User: What surface does the binder cover on this target, a DUF6869 domain-containing protein from Saezia sanguinis? These are the starting sequences.

Target: MLLISGIDPSNIGPSEISRIAKAWIERYEKINLDDEKPMILPADTNPWGDAAMFDLVNYFPGKAFLVIDEVLLQTDHEAVLCNLAAGPLESLLAKYGEAVMPQIEYRAKNSGKFRGLFSWMYQVTSDELWEQIVALVNIDR

Binder: MSDDDDDDEEDEISIEAFLEFVKRAKEILEEIIKVAEKLEKSSSPDDDDELKDIVKLNENIRELKVLYFSFMRQLRRQ

In silico complex, binder last:
């Protein structure tokens, strides 16, 4: 297990999940998707939140979903959510496939914001699995 | 009648905005190539530096996707 973020794997509780979510939000909230001159993400922005999410996707996918939940709770900022969807959420699907579908199904049934994340994702799964995701995204109630 | 504005196009992107998008995309692509070439030369699997470069590559690829979404939103006036 190669952890690049420096996270203590024996101590990934609510406060660490909140800390990772905050780092993610702080990095990406500076981007405005509607700017005529899109903000270039400066090289000096703190990448720790991305490293932490990379570690969670690789070794603690359940915790990665908890960070996603926390980000969705804290902000509606589209650039933050776009990066969340096109980054960690897409990676969870690509790496685990069907194994994370229970986690996705639960959240999609209970959160319109979570369903909205899929509008910023490429298909990274088989056609069969992607059909299940499309069905979940189109739950109107 | 040479200055008919807003003909059948919803897109009000300036040449300046399009050029900025292209310049930024080029910068991101150059960084992607640089990181990919570094990874290709590395044969030290599972070391800390290689994993950090993979994260950086993933960030750059995602950044290109986000830039594309931003440009498409401007093109469609979202």
């Amino acid at each position: 297990m190669l952890l690049i973020s420096g996270i203590d794997p024996s101590n990934i509780g609510p406060s660490e999940i909140s800390r990772i979510a905050k780092a993610w939000i702080e990095r990406y909230e500076k981007i405005n998707l509607d700017d005529e001159k899109p903000m270039i993400l400066p090289a000096d922005t703190n990448p720790w939140g991305d490293a932490a999410m990379f570690d969670l996707v690789n070794y603690f996918p359940g915790k990665a979903f908890l960070v996603i939940d926390e980000v969705l709770l804290q902000t509606d900022h589209e650039a933050v959510l776009c990066n969340l969807a096109a980054g960690p959420l897409e990676s969870l699907l690509a790496k685990y496939g069907e194994a994370v579908m229970p986690q996705i199904e639960y959240r999609a049934k209970n959160s319109g914001k979570f369903r909205g994340l899929f509008s910023w994702m490429y298909q990274v799964t088989s056609d069969e699995l992607w059909e299940q995701i499309v069905a979940l995204v189109n739950i109107d109630r | 009648m040479s200055d008919d504005d807003d003909d059948d196009e919803e897109d009000e992107i300036s040449i300046e905005a399009f050029l900025e998008f292209v310049k930024r995309a080029k910068e991101i692509l150059e960084e992607i190539i640089k990181v990919a070439e570094k990874l290709e030369k590395s044969s030290s699997p599972d070391d800390d530096d290689e994993l950090k470069d993979i994260v950086k590559l993933n960030e750059n690829i995602r950044e290109l996707k986000v830039l594309y979404f931003s440009f498409m939103r401007q093109l469609r006036r979202q």

Model: It covers helices and loops that mix hydrophobic and charged side chains, mainly using its second helix. All structures and changes in binding here are computed, not measured.

User: If the starting design acquires E59V and F69M, which way does predicted binding move?

Model: Sharply upward, and both substitutions are kept. Binder E59 pairs with target R27 but sits near the like charge of target D50. Valine gives up the salt bridge and probably relieves that repulsion. Flexible M69 keeps phenylalanine's contact with target W120 and trades C82 for Y122. Either substitution could drive the gain.

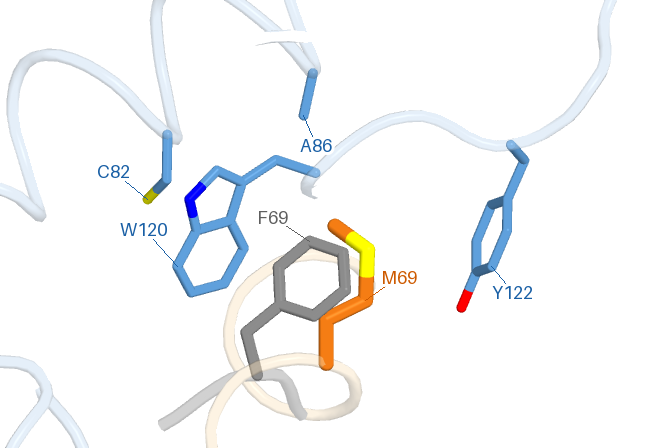
F69M beside target C82, W120 and Y122, with the old side chain gray, the new one orange and the target's residues blue. The close-ups each come from a single predicted structure, whose polar contacts are dashed; some don't hold up in repeat predictions, and the text doesn't count them.

User: Is the K56Y variant predicted to be the better binder?

Model: No, it is predicted worse and is dropped. Binder K56 hydrogen-bonds to the backbone of target T45 and lies against P47. Tyrosine only grazes target L41, so the lost loop contacts may explain the decline.

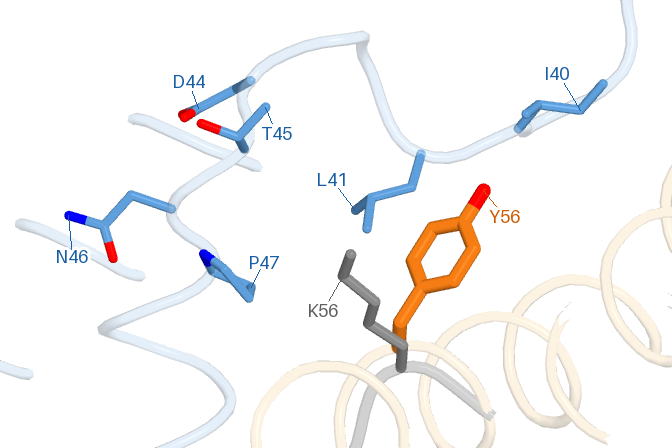
K56Y near target L41, T45 and P47.

User: Do K52E and V66I bring about stronger binding?

Model: No, predicted binding roughly matches the best design so far, which stays. Binder E52 rests on target I4, which lysine only brushes, and the larger I66 reaches beyond target C82 to N83 and A86. The added contact brings no net benefit.

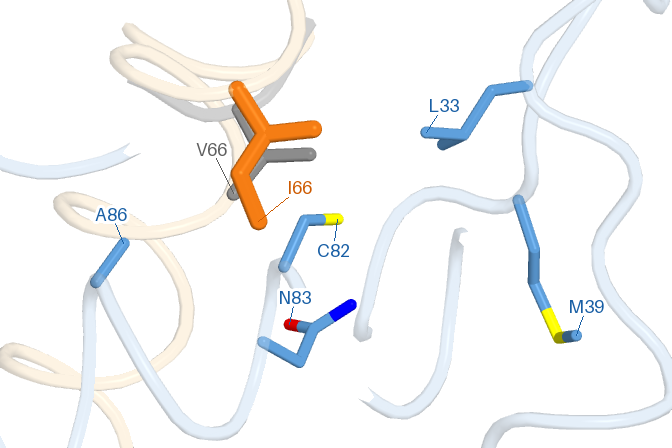
V66I near target C82, N83 and A86.

User: Suppose the next round introduces S70D and R73Y. Where does binding go?

Model: Far downward in the prediction, with no reliable placement of the binder. In the retained design, binder S70 and R73 hydrogen-bond to the backbone of target L33 and S119, respectively. Aspartate cannot donate serine's bond, and tyrosine removes a positive charge near acidic target residues; either may hurt.

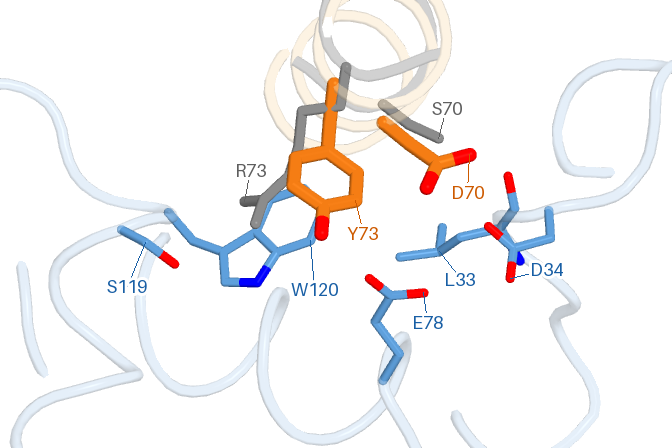
S70D and R73Y overlaid on the earlier design's pose, near target L33, D34, E78 and S119.

User: Is a variant with V59L, R62Y and K65R expected to bind better?

Model: No, it is predicted far worse, and its position is uncertain. Binder V59 touches target D50, while K65 pairs with target E90. Binder R62 forms a salt bridge with target D50 and hydrogen bonds with Y28 and N83. Tyrosine cannot reproduce that network, though the other substitutions may share the blame.

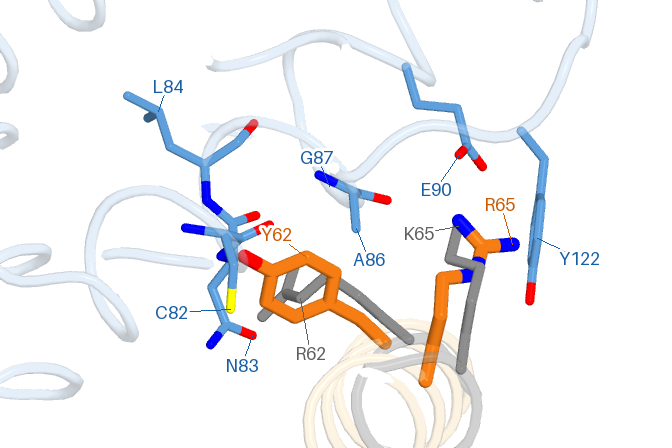
R62Y and K65R overlaid on the earlier design's pose, near target N83, A86 and E90.

User: Do E20Q and R62F strengthen binding?

Model: No, predicted binding weakens greatly, and no dependable complex emerges. Binder E20 touches target K37, and glutamine removes its charge. Phenylalanine offers neither R62's charge nor its hydrogen bonds, again suggesting, without isolating, a need for arginine.

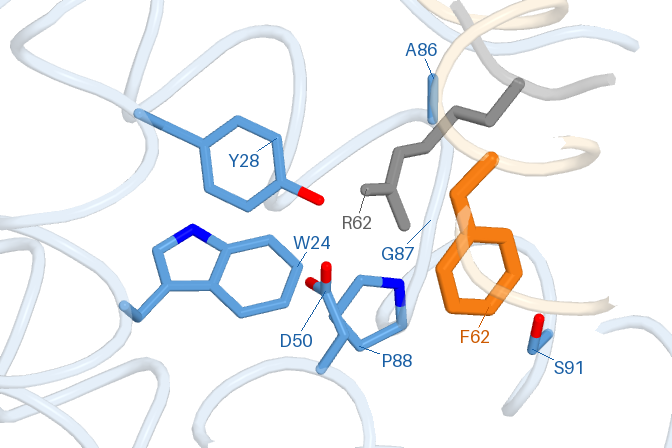
R62F near target W24, Y28 and D50.

User: Which direction would binding take with E20I, M69K and R77E?

Model: Steeply downward, most likely; the model cannot settle on a pose. Isoleucine removes the binder's charge beside target K37, and lysine puts a charge where methionine meets target W120 and Y122. Binder R77 pairs with target D34, which glutamate would tend to repel. Any of these could contribute.

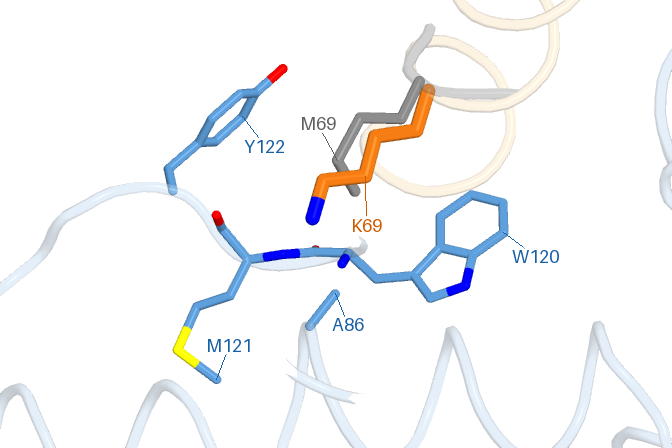
M69K overlaid on the earlier design's pose, near target W120 and Y122.

User: Is the variant with R24Y and Q74Y predicted to do better?

Model: No, it is predicted much worse. Binder Y24 keeps target I40 but exchanges P38 for L41, and binder 74 moves its backbone hydrogen bond from target L33 to E36. The binder shifts, and its R62 loses the bond to target N83. The rings may be too bulky for the original fit.

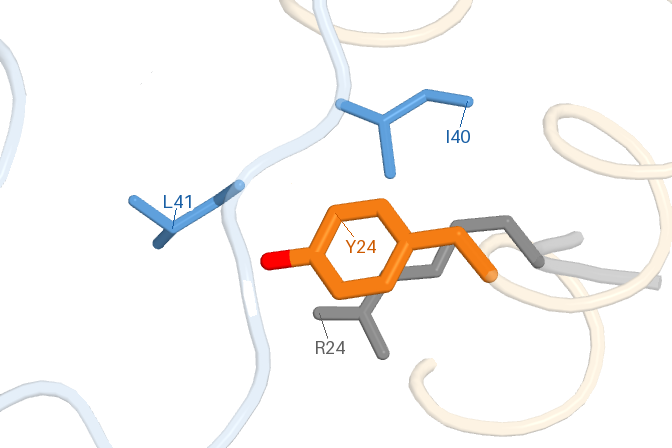
R24Y beside target I40 and L41, with the old binder overlaid on the new pose.

User: Do R62N and M69Q tighten binding?

Model: No, computed binding is far weaker, in a different pose. Binder N62 hydrogen-bonds to target R27, Y28 and D50, but lacks arginine's salt bridge and packing. Binder Q69 leaves target W120 and Y122 and merely skims D44 and P47. Both original side chains may help hold the helix in place.

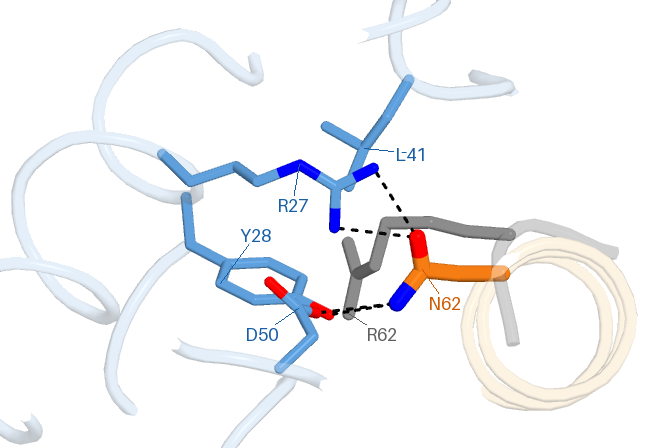
R62N near target R27, Y28 and D50, with the old binder overlaid on the new pose.

User: If the best design so far takes S70A and R73I, how does binding move?

Model: The prediction drops heavily, leaving no trustworthy pose. Neither new side chain can hydrogen-bond to the target backbone at L33 or S119. As with S70D and R73Y, both positions change, so their importance cannot be separated.

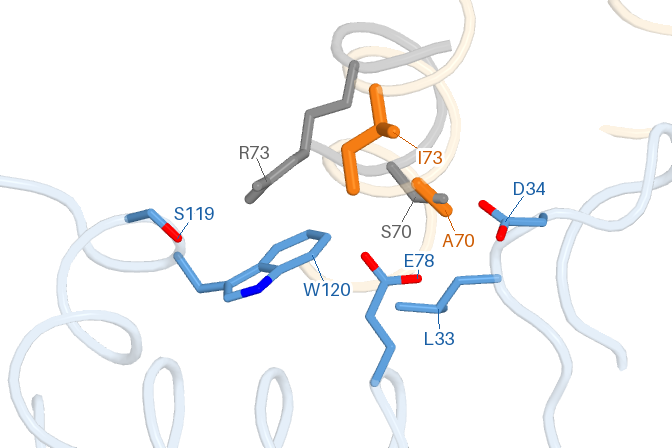
S70A and R73I overlaid on the earlier design's pose, near target L33, S119 and W120.

User: Is D48Q predicted to make a better binder?

Model: No, it is predicted comparable and is not kept. Binder D48 hardly reaches target L2. Glutamine bonds to that residue's backbone and lies against target L2 and I4, but these contacts do not translate into a gain.

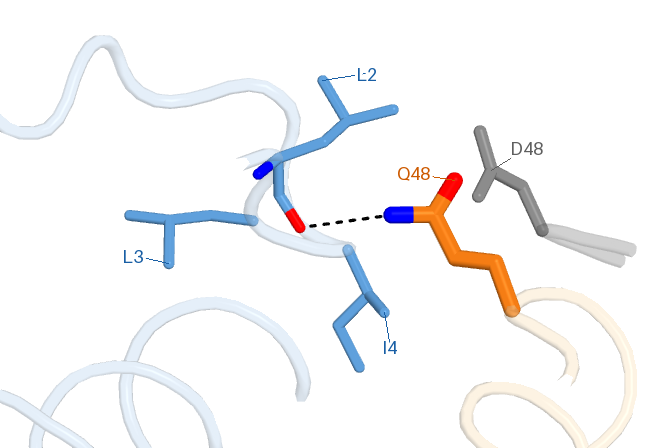
D48Q beside target L2, L3 and I4.

User: Does Q74K bring about stronger binding?

Model: Yes, predicted binding strengthens, and this becomes the best design so far. Binder K74 preserves glutamine's hydrogen bond to the backbone of target L33, adds one to the backbone of D35 and rests against D34. Its positive charge plausibly suits this acidic stretch.

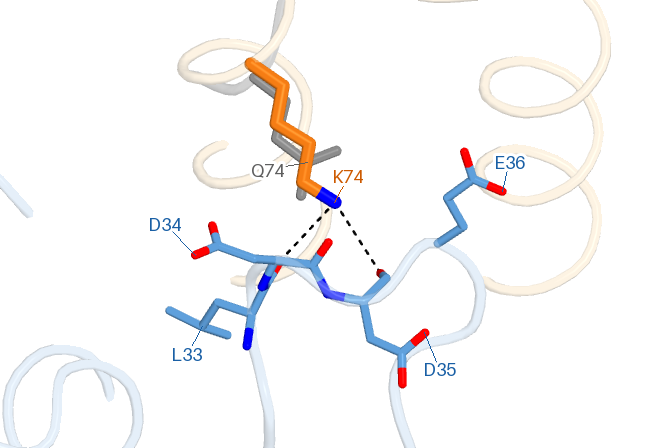
Q74K beside target L33, D34, D35 and E36.

User: Where would binding go on adding R24Q, D47S and D48L?

Model: Upward, according to the prediction, so all are carried forward. Binder Q24 gives up arginine's contact with target I40, and S47 only brushes target L2. Binder L48 settles against target I4, which aspartate scarcely reaches, while binder L51 and K52 gain contacts nearby. Better hydrophobic packing is a plausible cause, though leucine is not tested alone.

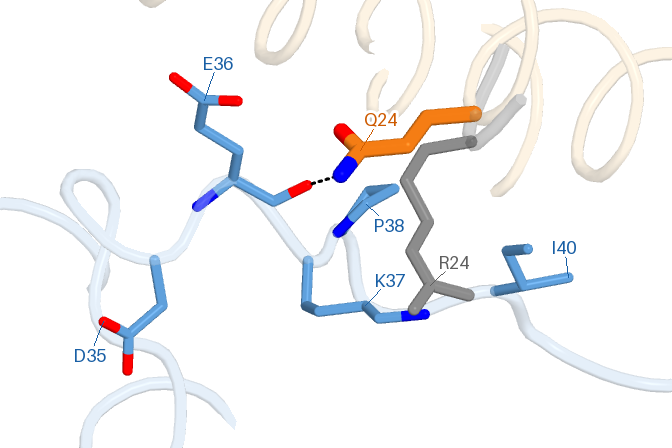
R24Q near target K37, P38 and I40.

User: Is the variant with E63D and V66I expected to be better?

Model: No, it is predicted worse and is set aside. Binder D63 meets target I40, where glutamate makes only glancing contacts elsewhere, and I66 swaps target L33 for N83. Binder K65 and R73 lose hydrogen bonds to the target backbone, which may be the cost. V66I also appears in an earlier neutral round, so it cannot simply be blamed.

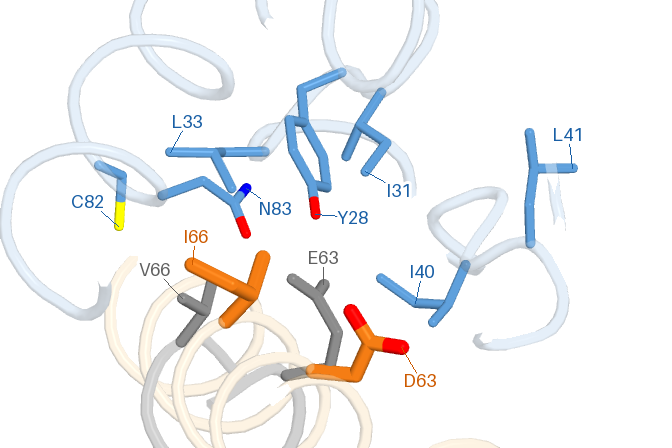
E63D and V66I near target L33, I40, C82 and N83.

User: Does R62Q give stronger binding?

Model: No, predicted binding falls dramatically. Binder Q62 still hydrogen-bonds to target Y28 and N83, but loses the salt bridge to D50 and the contact with W24. This round isolates the position, and suggests that arginine's charge and reach matter beyond those hydrogen bonds.

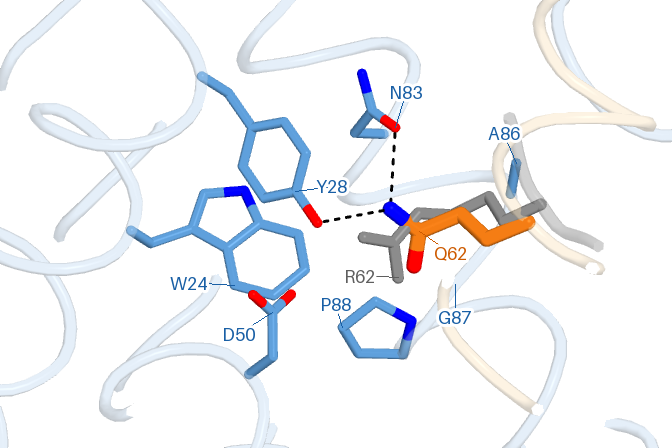
R62Q among target W24, Y28, D50 and N83.

User: With N60I, E63L and V66W, which way does binding head?

Model: Strongly downward in the model, with no credible pose. Binder N60 and E63 have little contact to lose, whereas V66 sits against target L33 and C82. Tryptophan may overfill that space, although the other substitutions could contribute.

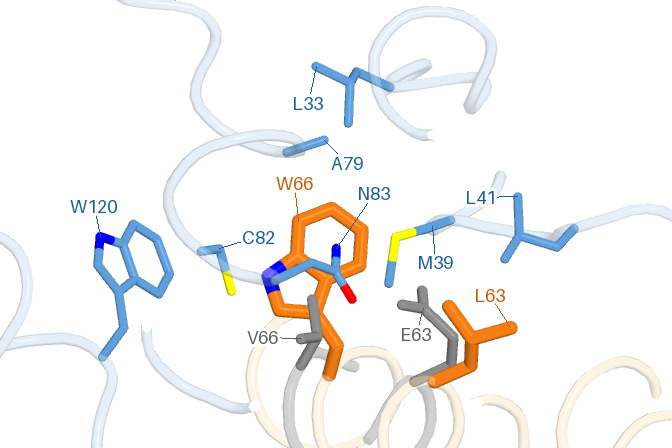
E63L and V66W near target L33, C82 and N83.

User: Which design comes out best overall?

Model: The one carrying R24Q, D47S, D48L, E59V, F69M and Q74K. It is predicted to bind far better than the start, with a confidently modelled interface.

Final binder: MSDDDDDDEEDEISIEAFLEFVKQAKEILEEIIKVAEKLEKSSSPDSLDELKDIVKLNVNIRELKVLYMSFMRKLRRQ

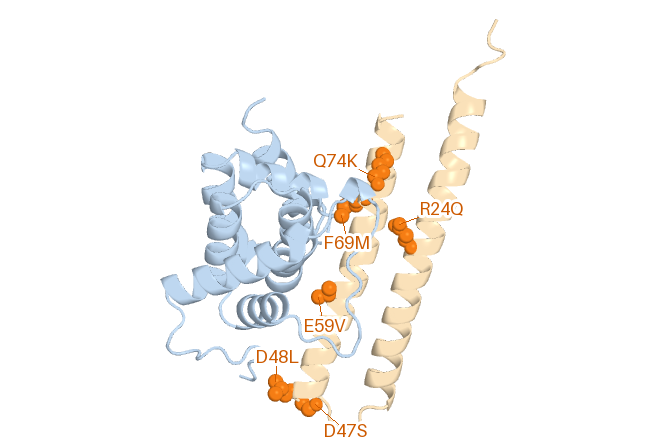
The final complex, with the target pale blue, the binder pale orange and side chains that differ from the start as orange spheres.

User: What does this target want from a binder?

Model: The predictions most clearly favor arginine at binder 62, reaching target D50, Y28 and N83. Lysines also suit binder 56, by the target's T45 loop, and 74, by its acidic D34 and D35.

On evidence from combined substitutions, they favor uncharged valine at binder 59 beside target D50, methionine at 69 against target W120 and Y122, leucine at 48 against target I4, and a compact hydrophobic residue at 66. Binder S70 and R73 supply hydrogen bonds to the target backbone, and binder K65 pairs with target E90.

The predictions argue against replacing R62, stripping the hydrogen-bond donors from binder 70 and 73 together, or introducing large rings along this interface. Extra contacts alone do not ensure better predicted binding.